Interviewer: The target is ferrous iron transport protein A from Clostridia, with this sequence: MYDLWGVGVGLSARIKTHDNSPENAAMRRRLMDIGFTEGAEIECVLAAPGGGIKAYLVRGSVIALREGDARLIKTGEAYAK

The starting design is a 70-residue minibinder: LLEEILARAREEAAARGFDPESVRPIEMSPGAPIVGVAAPKSPRRRERAVAFFDAETGEFLSFQTFVLRR

Predicted starting complex, target first:
């Protein structure tokens, strides 16, 4: 199982699940509300200079995530479209 | 802070040929960086852009572009 942070710029992956830890429940809920739901295809489109942030295309919208937040989202293997 | 960030994102978009009126904020988590997403005026162009800002200081970090795939 991979995570969203491991998806390189220009690559895509499908969401499998989210981290289940109770301490992350609020962030997990927020990510799902935004569109990071099971089965969604996510593309990493940019990485911010300085590192630590990546921008993802989700349902036609661009969402930026910090590394720690992106690692909560578990995916299949990244692929080129 | 947000309105200042959006104003700067619109300036950066206009300077690079993107539509400043297309700029929209992106917010992910409490205290997360705020970013602006811009599109060109022409619907035929497939470029999109993201302006990155430091969430704590509001400092402009970069303006980066990518191309939507068909």
């Amino acid at each position: 199982m991979y995570d969203l942070w491991g998806v390189g710029v220009g690559l895509s992956a499908r969401i499998k699940t989210h981290d289940n830890s109770p301490e992350n429940a609020a962030m997990r809920r927020r990510l799902m509300d935004i569109g990071f739901t099971e089965g969604a295809e996510i593309e990493c489109v940019l990485a911010a200079p300085g590192g630590g942030i990546k921008a993802y295309l989700v349902r036609g919208s661009v969402i930026a995530l910090r590394e720690g937040d992106a690692r909560l989202i578990k995916t299949g293997e990244a692929y080129a479209k | 802070l947000l309105e200042e960030i959006l104003a700067r994102a619109r300036e950066e978009a206009a300077a690079r040929g993107f539509d400043p009126e297309s700029v929209r904020p992106i917010e992910m988590s409490p205290g997360a960086p705020i970013v602006g997403v811009a599109a060109p005026k022409s619907p035929r162009r497939r470029e999109r852009a993201v302006a990155f800002f430091d969430a704590e200081t509001g400092e402009f970090l970069s303006f980066q572009t990518f191309v939507l795939r068909r």

Designer: Every structure and binding outcome here is a computed prediction, not a measurement.

Interviewer: The first design changes the binder's Glu27 to Gln, Leu61 to Phe and Arg69 to Leu. How does it fare?

Designer: It is predicted to bind far worse than the starting design, which remains the current lead. Arg69 originally rests against the target's Lys81 and hydrogen-bonds to its backbone, a bond that a leucine side chain cannot make. Glu27 and Leu61 only graze the target. The variant has no reliable placement, so I can't single out an edit.

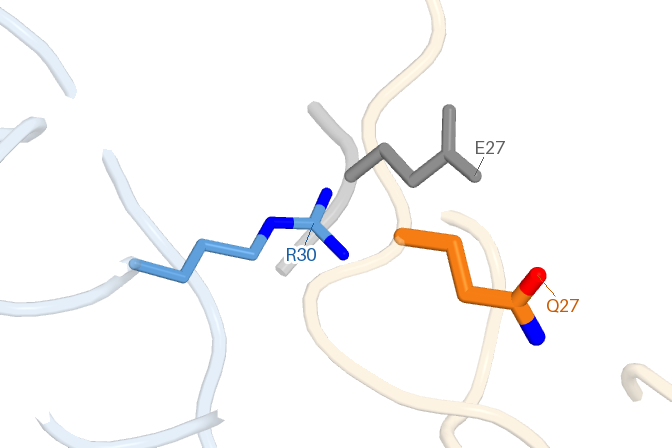
Glu27 to Gln near the target's Arg30, with the old side chain gray, the new one orange and target residues blue. Dashes in these pictures mark polar contacts in a single prediction; some don't hold up in repeat predictions, and the text doesn't count them.

Interviewer: What about Thr65 to Val with Arg69 to Trp?

Designer: That is a poorer predicted binder. Thr65 only brushes the target's Leu46, while tryptophan replaces the flexible, charged arginine beside the target's Lys81 with a bulky ring. That may disturb the contact, but the new complex is too uncertain to tell.

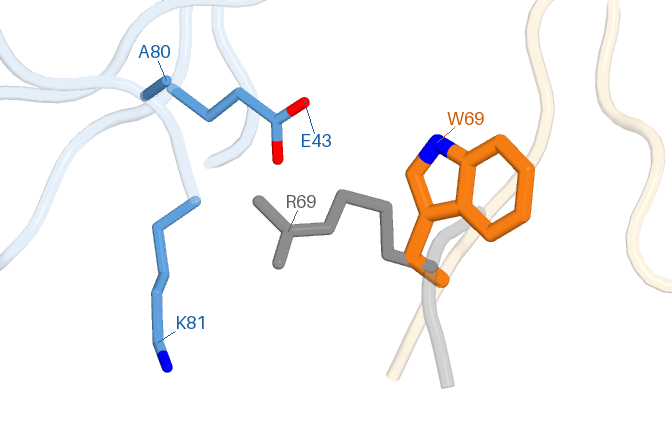
Arg69 to Trp, with the target's Glu43, Ala80 and Lys81.

Interviewer: And Phe66 to Gly with Arg69 to Leu?

Designer: Predicted binding is far worse. Phe66 covers a hydrophobic patch formed by the target's Val45, Leu46 and Val62, and glycine has no side chain to offer it. Glycine can also loosen a strand. Both are plausible costs, though position 69 changes too and no dependable pose emerges.

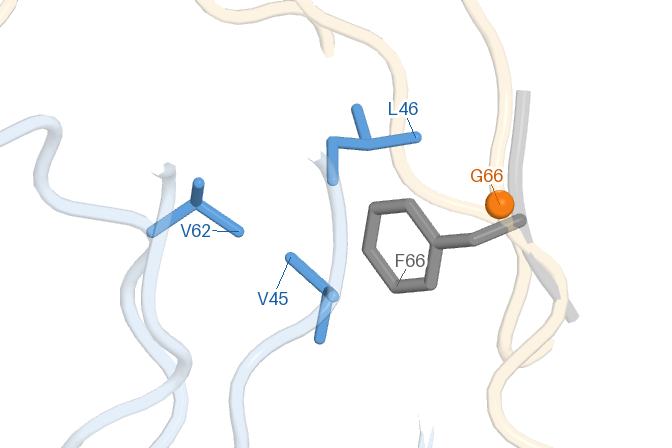
Phe66 to Gly, with the target's Val45, Leu46 and Val62.

Interviewer: How do Glu27 to Phe, Ser29 to Gln and Phe66 to Leu do together?

Designer: They make a much poorer predicted binder. Ser29 hydrogen-bonds to the target's Arg66, and glutamine may be too long to keep that geometry. Leucine at 66 offers the hydrophobic patch less surface, and position 27 trades a charge for a large ring. Without a trustworthy pose, these remain possibilities.

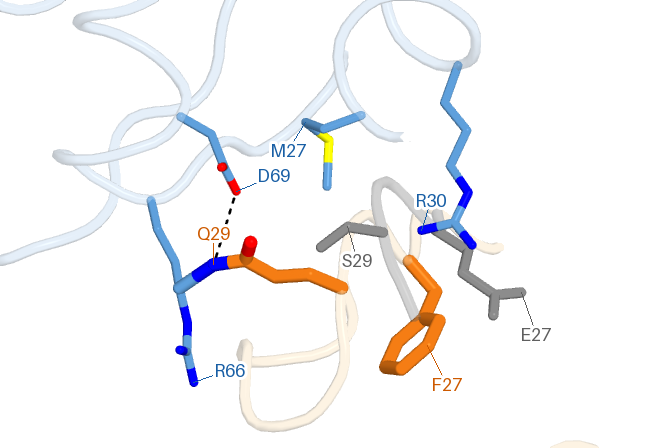
Ser29 to Gln and Glu27 to Phe, with the target's Met27, Arg30, Arg66 and Asp69.

Interviewer: What happens with Leu61 to Pro and Ser62 to Trp?

Designer: The design is predicted to bind worse, and its placement is uncertain. Both original residues sit in the binder's third strand and just skim the target's Pro49. Proline lacks the backbone NH used in strand pairing, so the edit at 61 may distort the sheet, while tryptophan could crowd its surroundings.

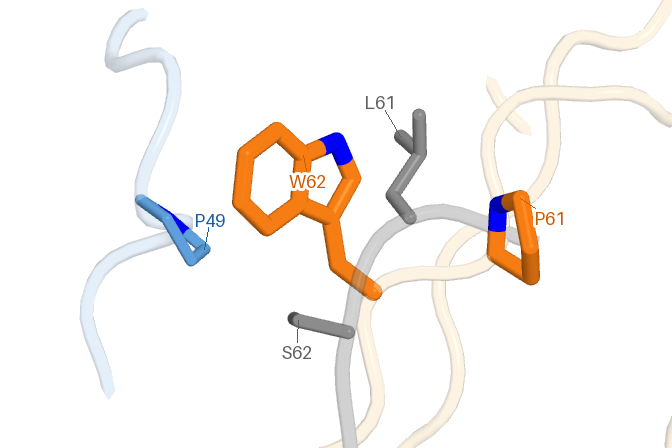
Ser62 to Trp and Leu61 to Pro, with the target's Pro49.

Interviewer: Next, Glu21 to Asp and Arg69 to Pro?

Designer: Predicted binding is about the same, so the current lead stays. Loop position 21 has no lasting contact with either acid in place. Position 69 gives up the target's Lys81 and settles against its Leu57, so a nonpolar contact may be making up for a lost hydrogen bond.

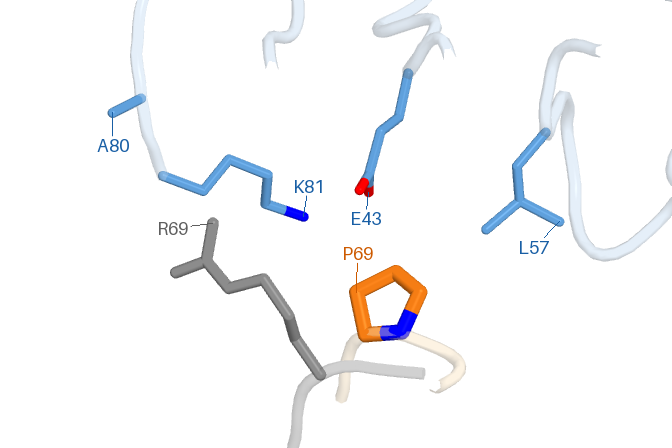
Arg69 to Pro, with the target's Glu43, Leu57, Ala80 and Lys81.

Interviewer: What about Phe18 to Trp, Glu21 to Asp and Ile34 to Leu?

Designer: This is a far better predicted binder, and it becomes the current lead with all three edits. Leu34, in the first strand, reaches the target's Ile53, whereas Ile34 has no steady partner. Positions 18 and 21 stay off the interface. The binder's Ser29 and Leu61 gain contacts with the target's Leu65 and Pro49 respectively, while its Val37 and Phe52 lose the target's Val62 and Leu46. Leucine's different branching may help the binder seat differently, but its contribution isn't isolated.

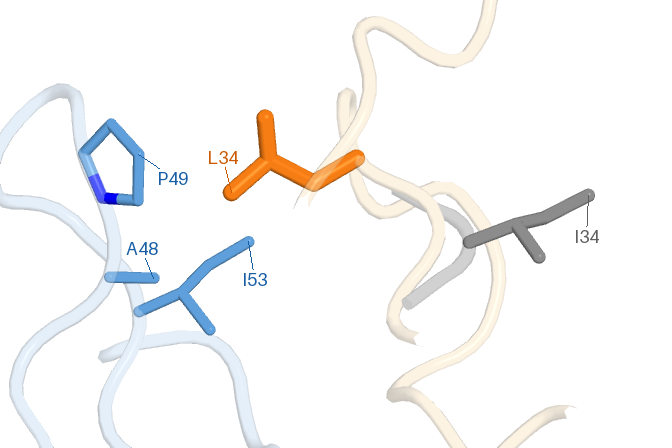
Ile34 to Leu, with the old binder laid onto the new pose and the target's Ala48, Pro49 and Ile53.

Interviewer: From there, what do Glu27 to Asp, Pro30 to Glu and Leu34 to Ala do?

Designer: They give a poorer predicted binder. In the current lead, Glu27 forms a salt bridge with the target's Arg30, lies against its Ile34 and Ile63, and pairs backbone to backbone with its Ala64. The shorter aspartate merely grazes that alanine. Glu30 keeps a backbone bond to the target's Arg66 but loses proline's contacts with the target's Met27 and Arg30. Ala34 no longer reaches the target's Ile53. Neighboring loop contacts rearrange as well, and any of these losses could matter.

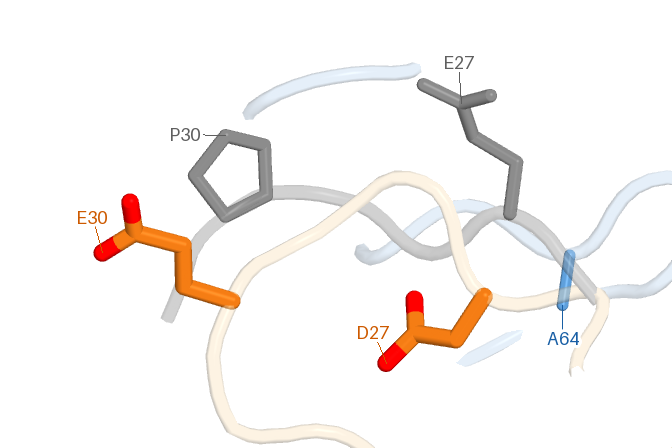
Glu27 to Asp and Pro30 to Glu, with the old binder laid onto the new pose and the target's Ala64.

Interviewer: And Phe52 to Trp with Arg69 to Pro?

Designer: That comes out about level with the current lead in predicted binding. In the second strand, Trp52 keeps phenylalanine's contacts with the target's Ala48 and Pro49 and adds its Ala64. Arg69 is only loosely engaged in the current lead, and Pro69 meets the target's Leu57. The added contacts bring no clear gain, and neither edit is kept.

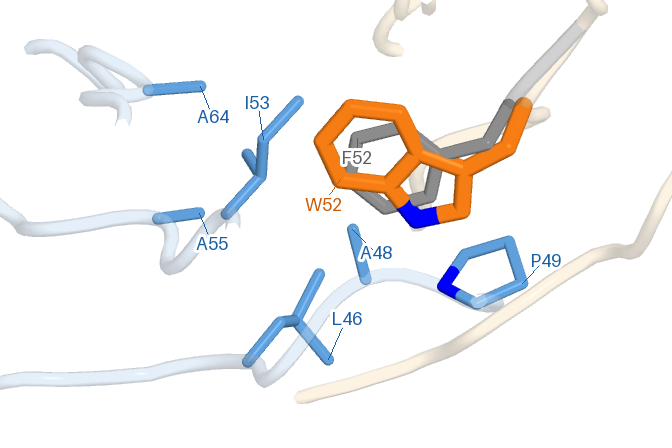
Phe52 to Trp, with the target's Leu46, Ala48, Pro49, Ile53, Ala55 and Ala64.

Interviewer: Suppose Glu47 to Asp accompanies Arg69 to Pro.

Designer: Then predicted binding is far worse. Pro69 again meets the target's Leu57, and position 47 has no steady contact before or after. Elsewhere, Leu34 loses the target's Ile53, and some contacts of the starting design return. That suggests a slip toward the earlier seating, though contacts at the edited positions don't explain why.

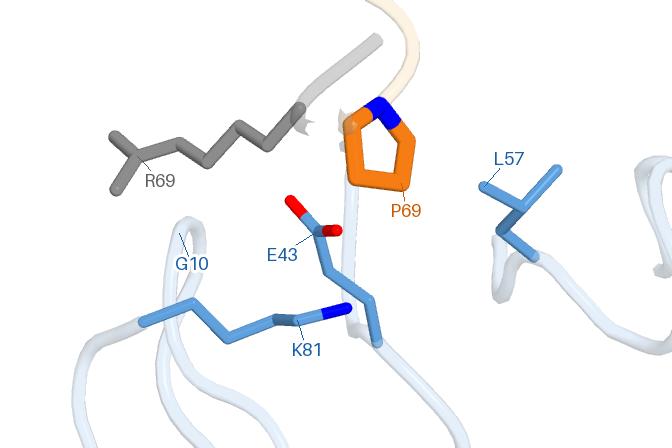
Arg69 to Pro, with the target's Gly10, Glu43, Leu57 and Lys81.

Interviewer: How about Met28 to Phe and Arg48 to Trp?

Designer: That design is a much poorer predicted binder. Phe28 touches the target's Ala64 just as methionine does. Arg48, in the second strand, hydrogen-bonds to the backbone of the target's Gly60, whereas tryptophan finds no lasting partner. The lost bond may matter, as may a rigid ring in the loop at 28.

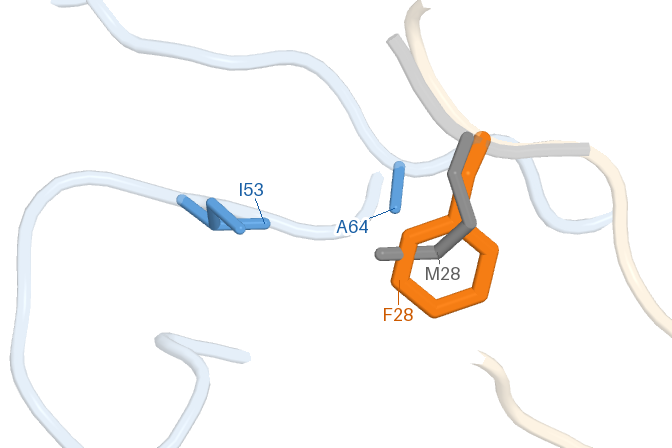
Met28 to Phe, with the target's Ile53 and Ala64.

Interviewer: What comes of Ile26 to Met, Pro33 to Trp and Thr65 to Leu?

Designer: The design is predicted to bind far worse and can't be placed with confidence. In the current lead, Ile26 sits against the target's Val62 and Pro33 against its Ile53, while Thr65 hardly engages. Replacing a compact, rigid proline with tryptophan could reshape the binding loop, but the other edits may contribute.

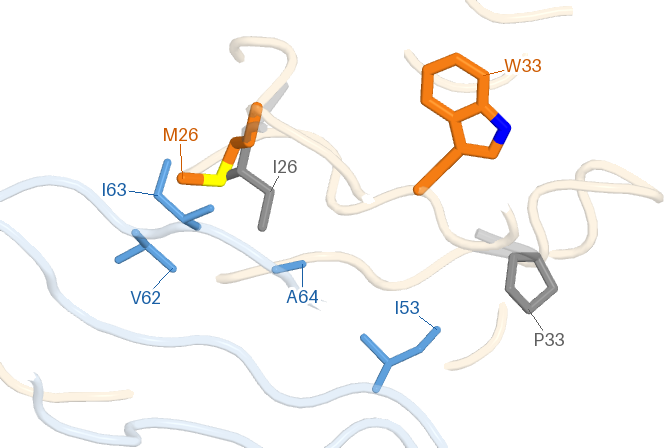
Ile26 to Met and Pro33 to Trp, with the target's Ile53, Val62, Ile63 and Ala64.

Interviewer: And Pro33 to Asp with Phe66 to Val?

Designer: It is a far poorer predicted binder. Asp33 scarcely reaches the target's Ile53, a nonpolar partner ill suited to a charge. Val66 keeps the target's Val45 and Leu46 but falls short of its Val62. The binder's Pro30 also loses the target's Arg30. Thinner hydrophobic contact at both edited sites is a likely explanation.

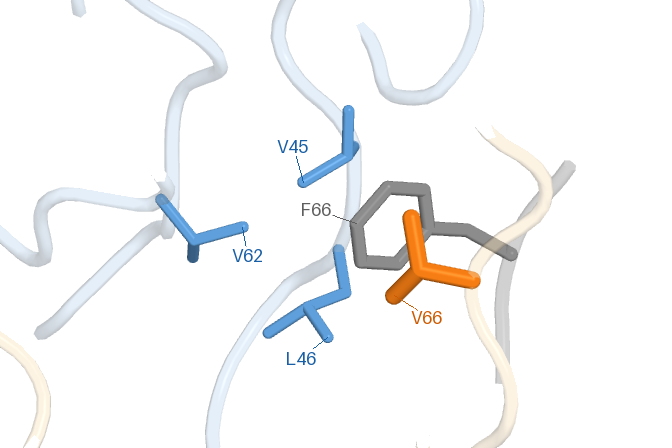
Phe66 to Val, with the target's Val45, Leu46 and Val62.

Interviewer: What about Glu27 to Tyr, Ala32 to Asp and Arg48 to Leu?

Designer: Predicted binding is much worse. Tyrosine can't make Glu27's salt bridge, and leucine can't make Arg48's side-chain hydrogen bond. Ala32 nestles against the target's Arg66, where aspartate might fit poorly despite its complementary charge. With no reliable pose, I can only infer from the old contacts.

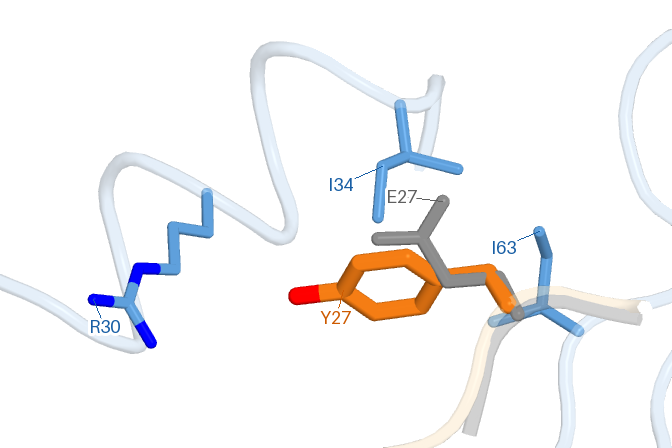
Glu27 to Tyr, with the target's Arg30, Ile34 and Ile63.

Interviewer: How does Glu27 to Lys with Gly31 to Asp compare?

Designer: It is predicted to bind about as well as the current lead, which stays. Lys27 loses the salt bridge to the target's Arg30 but keeps the contacts with its Ile34 and Ile63 and the backbone bond to its Ala64. Asp31, like glycine, only skims the target's Arg66, and Pro30 loses its bond to that arginine. This suggests that a long, flexible side chain matters more at 27 than its charge.

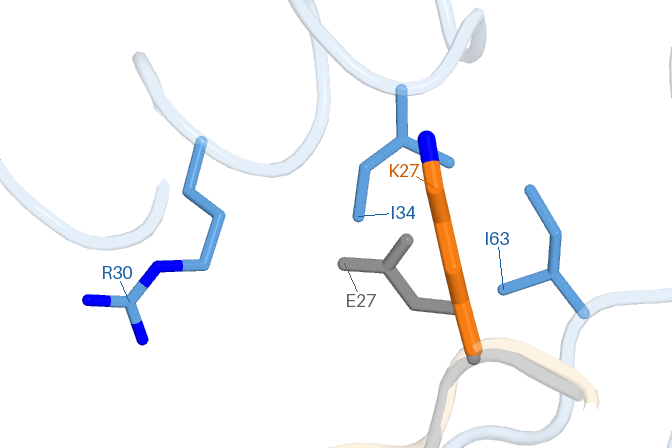
Glu27 to Lys, with the target's Arg30, Ile34 and Ile63.

Interviewer: And Pro40 to Ala with Arg69 to Pro?

Designer: That design is predicted to bind far better, and both edits pass into the current lead. Pro69 rests on the target's Leu57, replacing arginine's glancing contacts with the target's Gly10, Glu43 and Lys81. Position 40 has no steady contact either way. Since other designs with Pro69 show no gain, the contacts alone don't explain this one. Removing proline from the first strand may help the fold, perhaps in concert with Pro69.

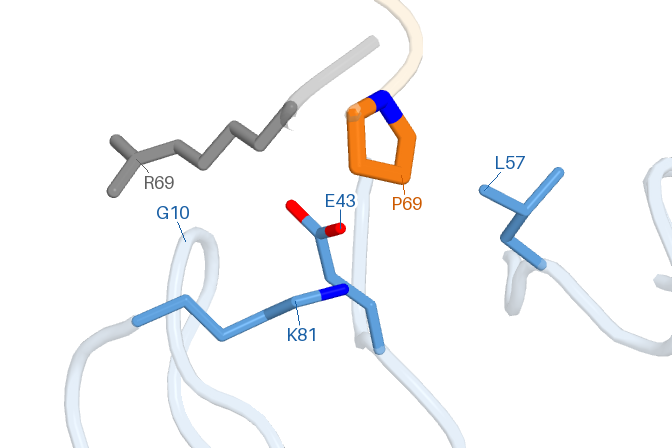
Arg69 to Pro, with the target's Gly10, Glu43, Leu57 and Lys81.

Interviewer: What do Ser29 to Asn, Pro33 to Ala and Phe66 to Leu do to that design?

Designer: They make it a far poorer predicted binder, with an uncertain pose. Ser29 is closely fitted in the current lead: it hydrogen-bonds to the target's Asp69 and to the backbone of its Ala64 and Arg66, and lies against its Leu65. Asparagine may be too large for that network. The other edits trim side chains that cover hydrophobic target surface, so the cost may be shared.

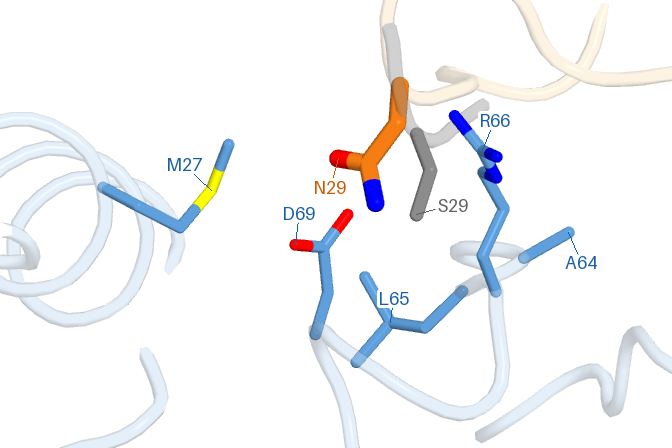
Ser29 to Asn, with the variant laid onto the earlier design's pose and the target's Met27, Ala64, Leu65, Arg66 and Asp69.

Interviewer: How about Glu47 to Asp, Phe52 to Trp and Ser62 to Glu?

Designer: Predicted binding is essentially unchanged, and the edits aren't kept. Trp52 adds the target's Ala55 and Ala64 to its contacts, again without evident benefit. Position 62 still only brushes the target's Pro49, and position 47 stays off the interface. Asp47 is tolerated in this combination, so it isn't harmful in every setting.

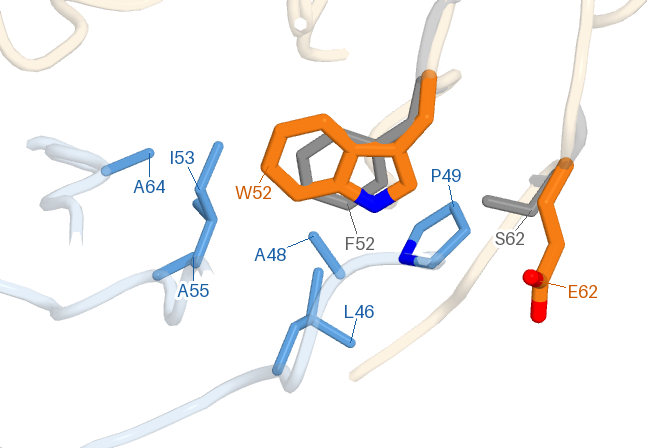
Phe52 to Trp and Ser62 to Glu, with the target's Leu46, Ala48, Pro49, Ile53, Ala55 and Ala64.

Interviewer: And Ala32 to Ser with Arg45 to Ser?

Designer: It is a comparable predicted binder, so the current lead holds. Ser32 trades alanine's closer fit against the target's Arg66 for light touches on that residue and the target's Ile53. Loop position 45 has no steady contact in either form. Both positions seem to tolerate serine.

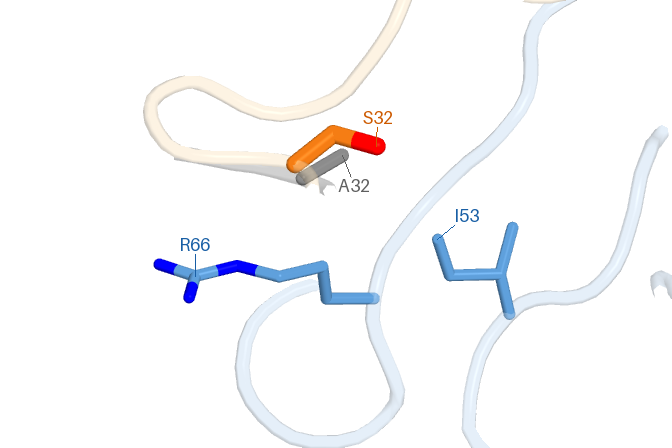
Ala32 to Ser, with the target's Ile53 and Arg66.

Interviewer: Which design is best overall?

Designer: The one carrying Phe18 to Trp, Glu21 to Asp, Ile34 to Leu, Pro40 to Ala and Arg69 to Pro. It is predicted to bind far better than the start, with a confidently modelled interface. Its sequence is: LLEEILARAREEAAARGWDPDSVRPIEMSPGAPLVGVAAAKSPRRRERAVAFFDAETGEFLSFQTFVLPR

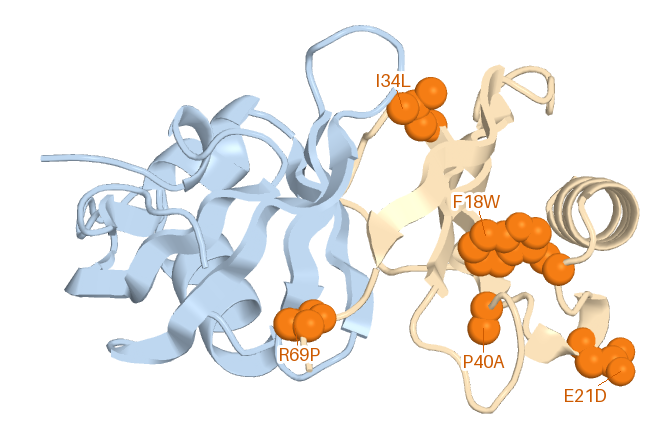
The whole final complex, with the target pale blue, the binder pale orange and side chains that differ from the start as orange spheres.

Interviewer: So what does this target want from a binder?

Designer: The predictions favor a binder loop, positions 26 to 33, that pairs with the target's backbone at Ala64 and Arg66. Within it, they favor a long, flexible side chain at 27, a small hydrogen-bonding serine at 29, and prolines at 30 and 33.

Around that loop, they favor hydrophobic coverage: Ile26 on the target's Val62, Leu34 on its Ile53, an aromatic at 52 on its Ala48 and Pro49, and Phe66 across its Val45, Leu46 and Val62. The binder's Val50 and Gln64 also meet the target's Leu46, with Gln64 bonding to the backbone of its Ala47. Pro69 on the target's Leu57 is favored when the binder also carries Ala40.

Designs that shrink 34 or 66, enlarge 29, replace Pro33 or put an aromatic at 27 are all predicted to bind worse, and extra bulk at 52 shows no benefit. Because the edits come in groups, each of these preferences is an inference.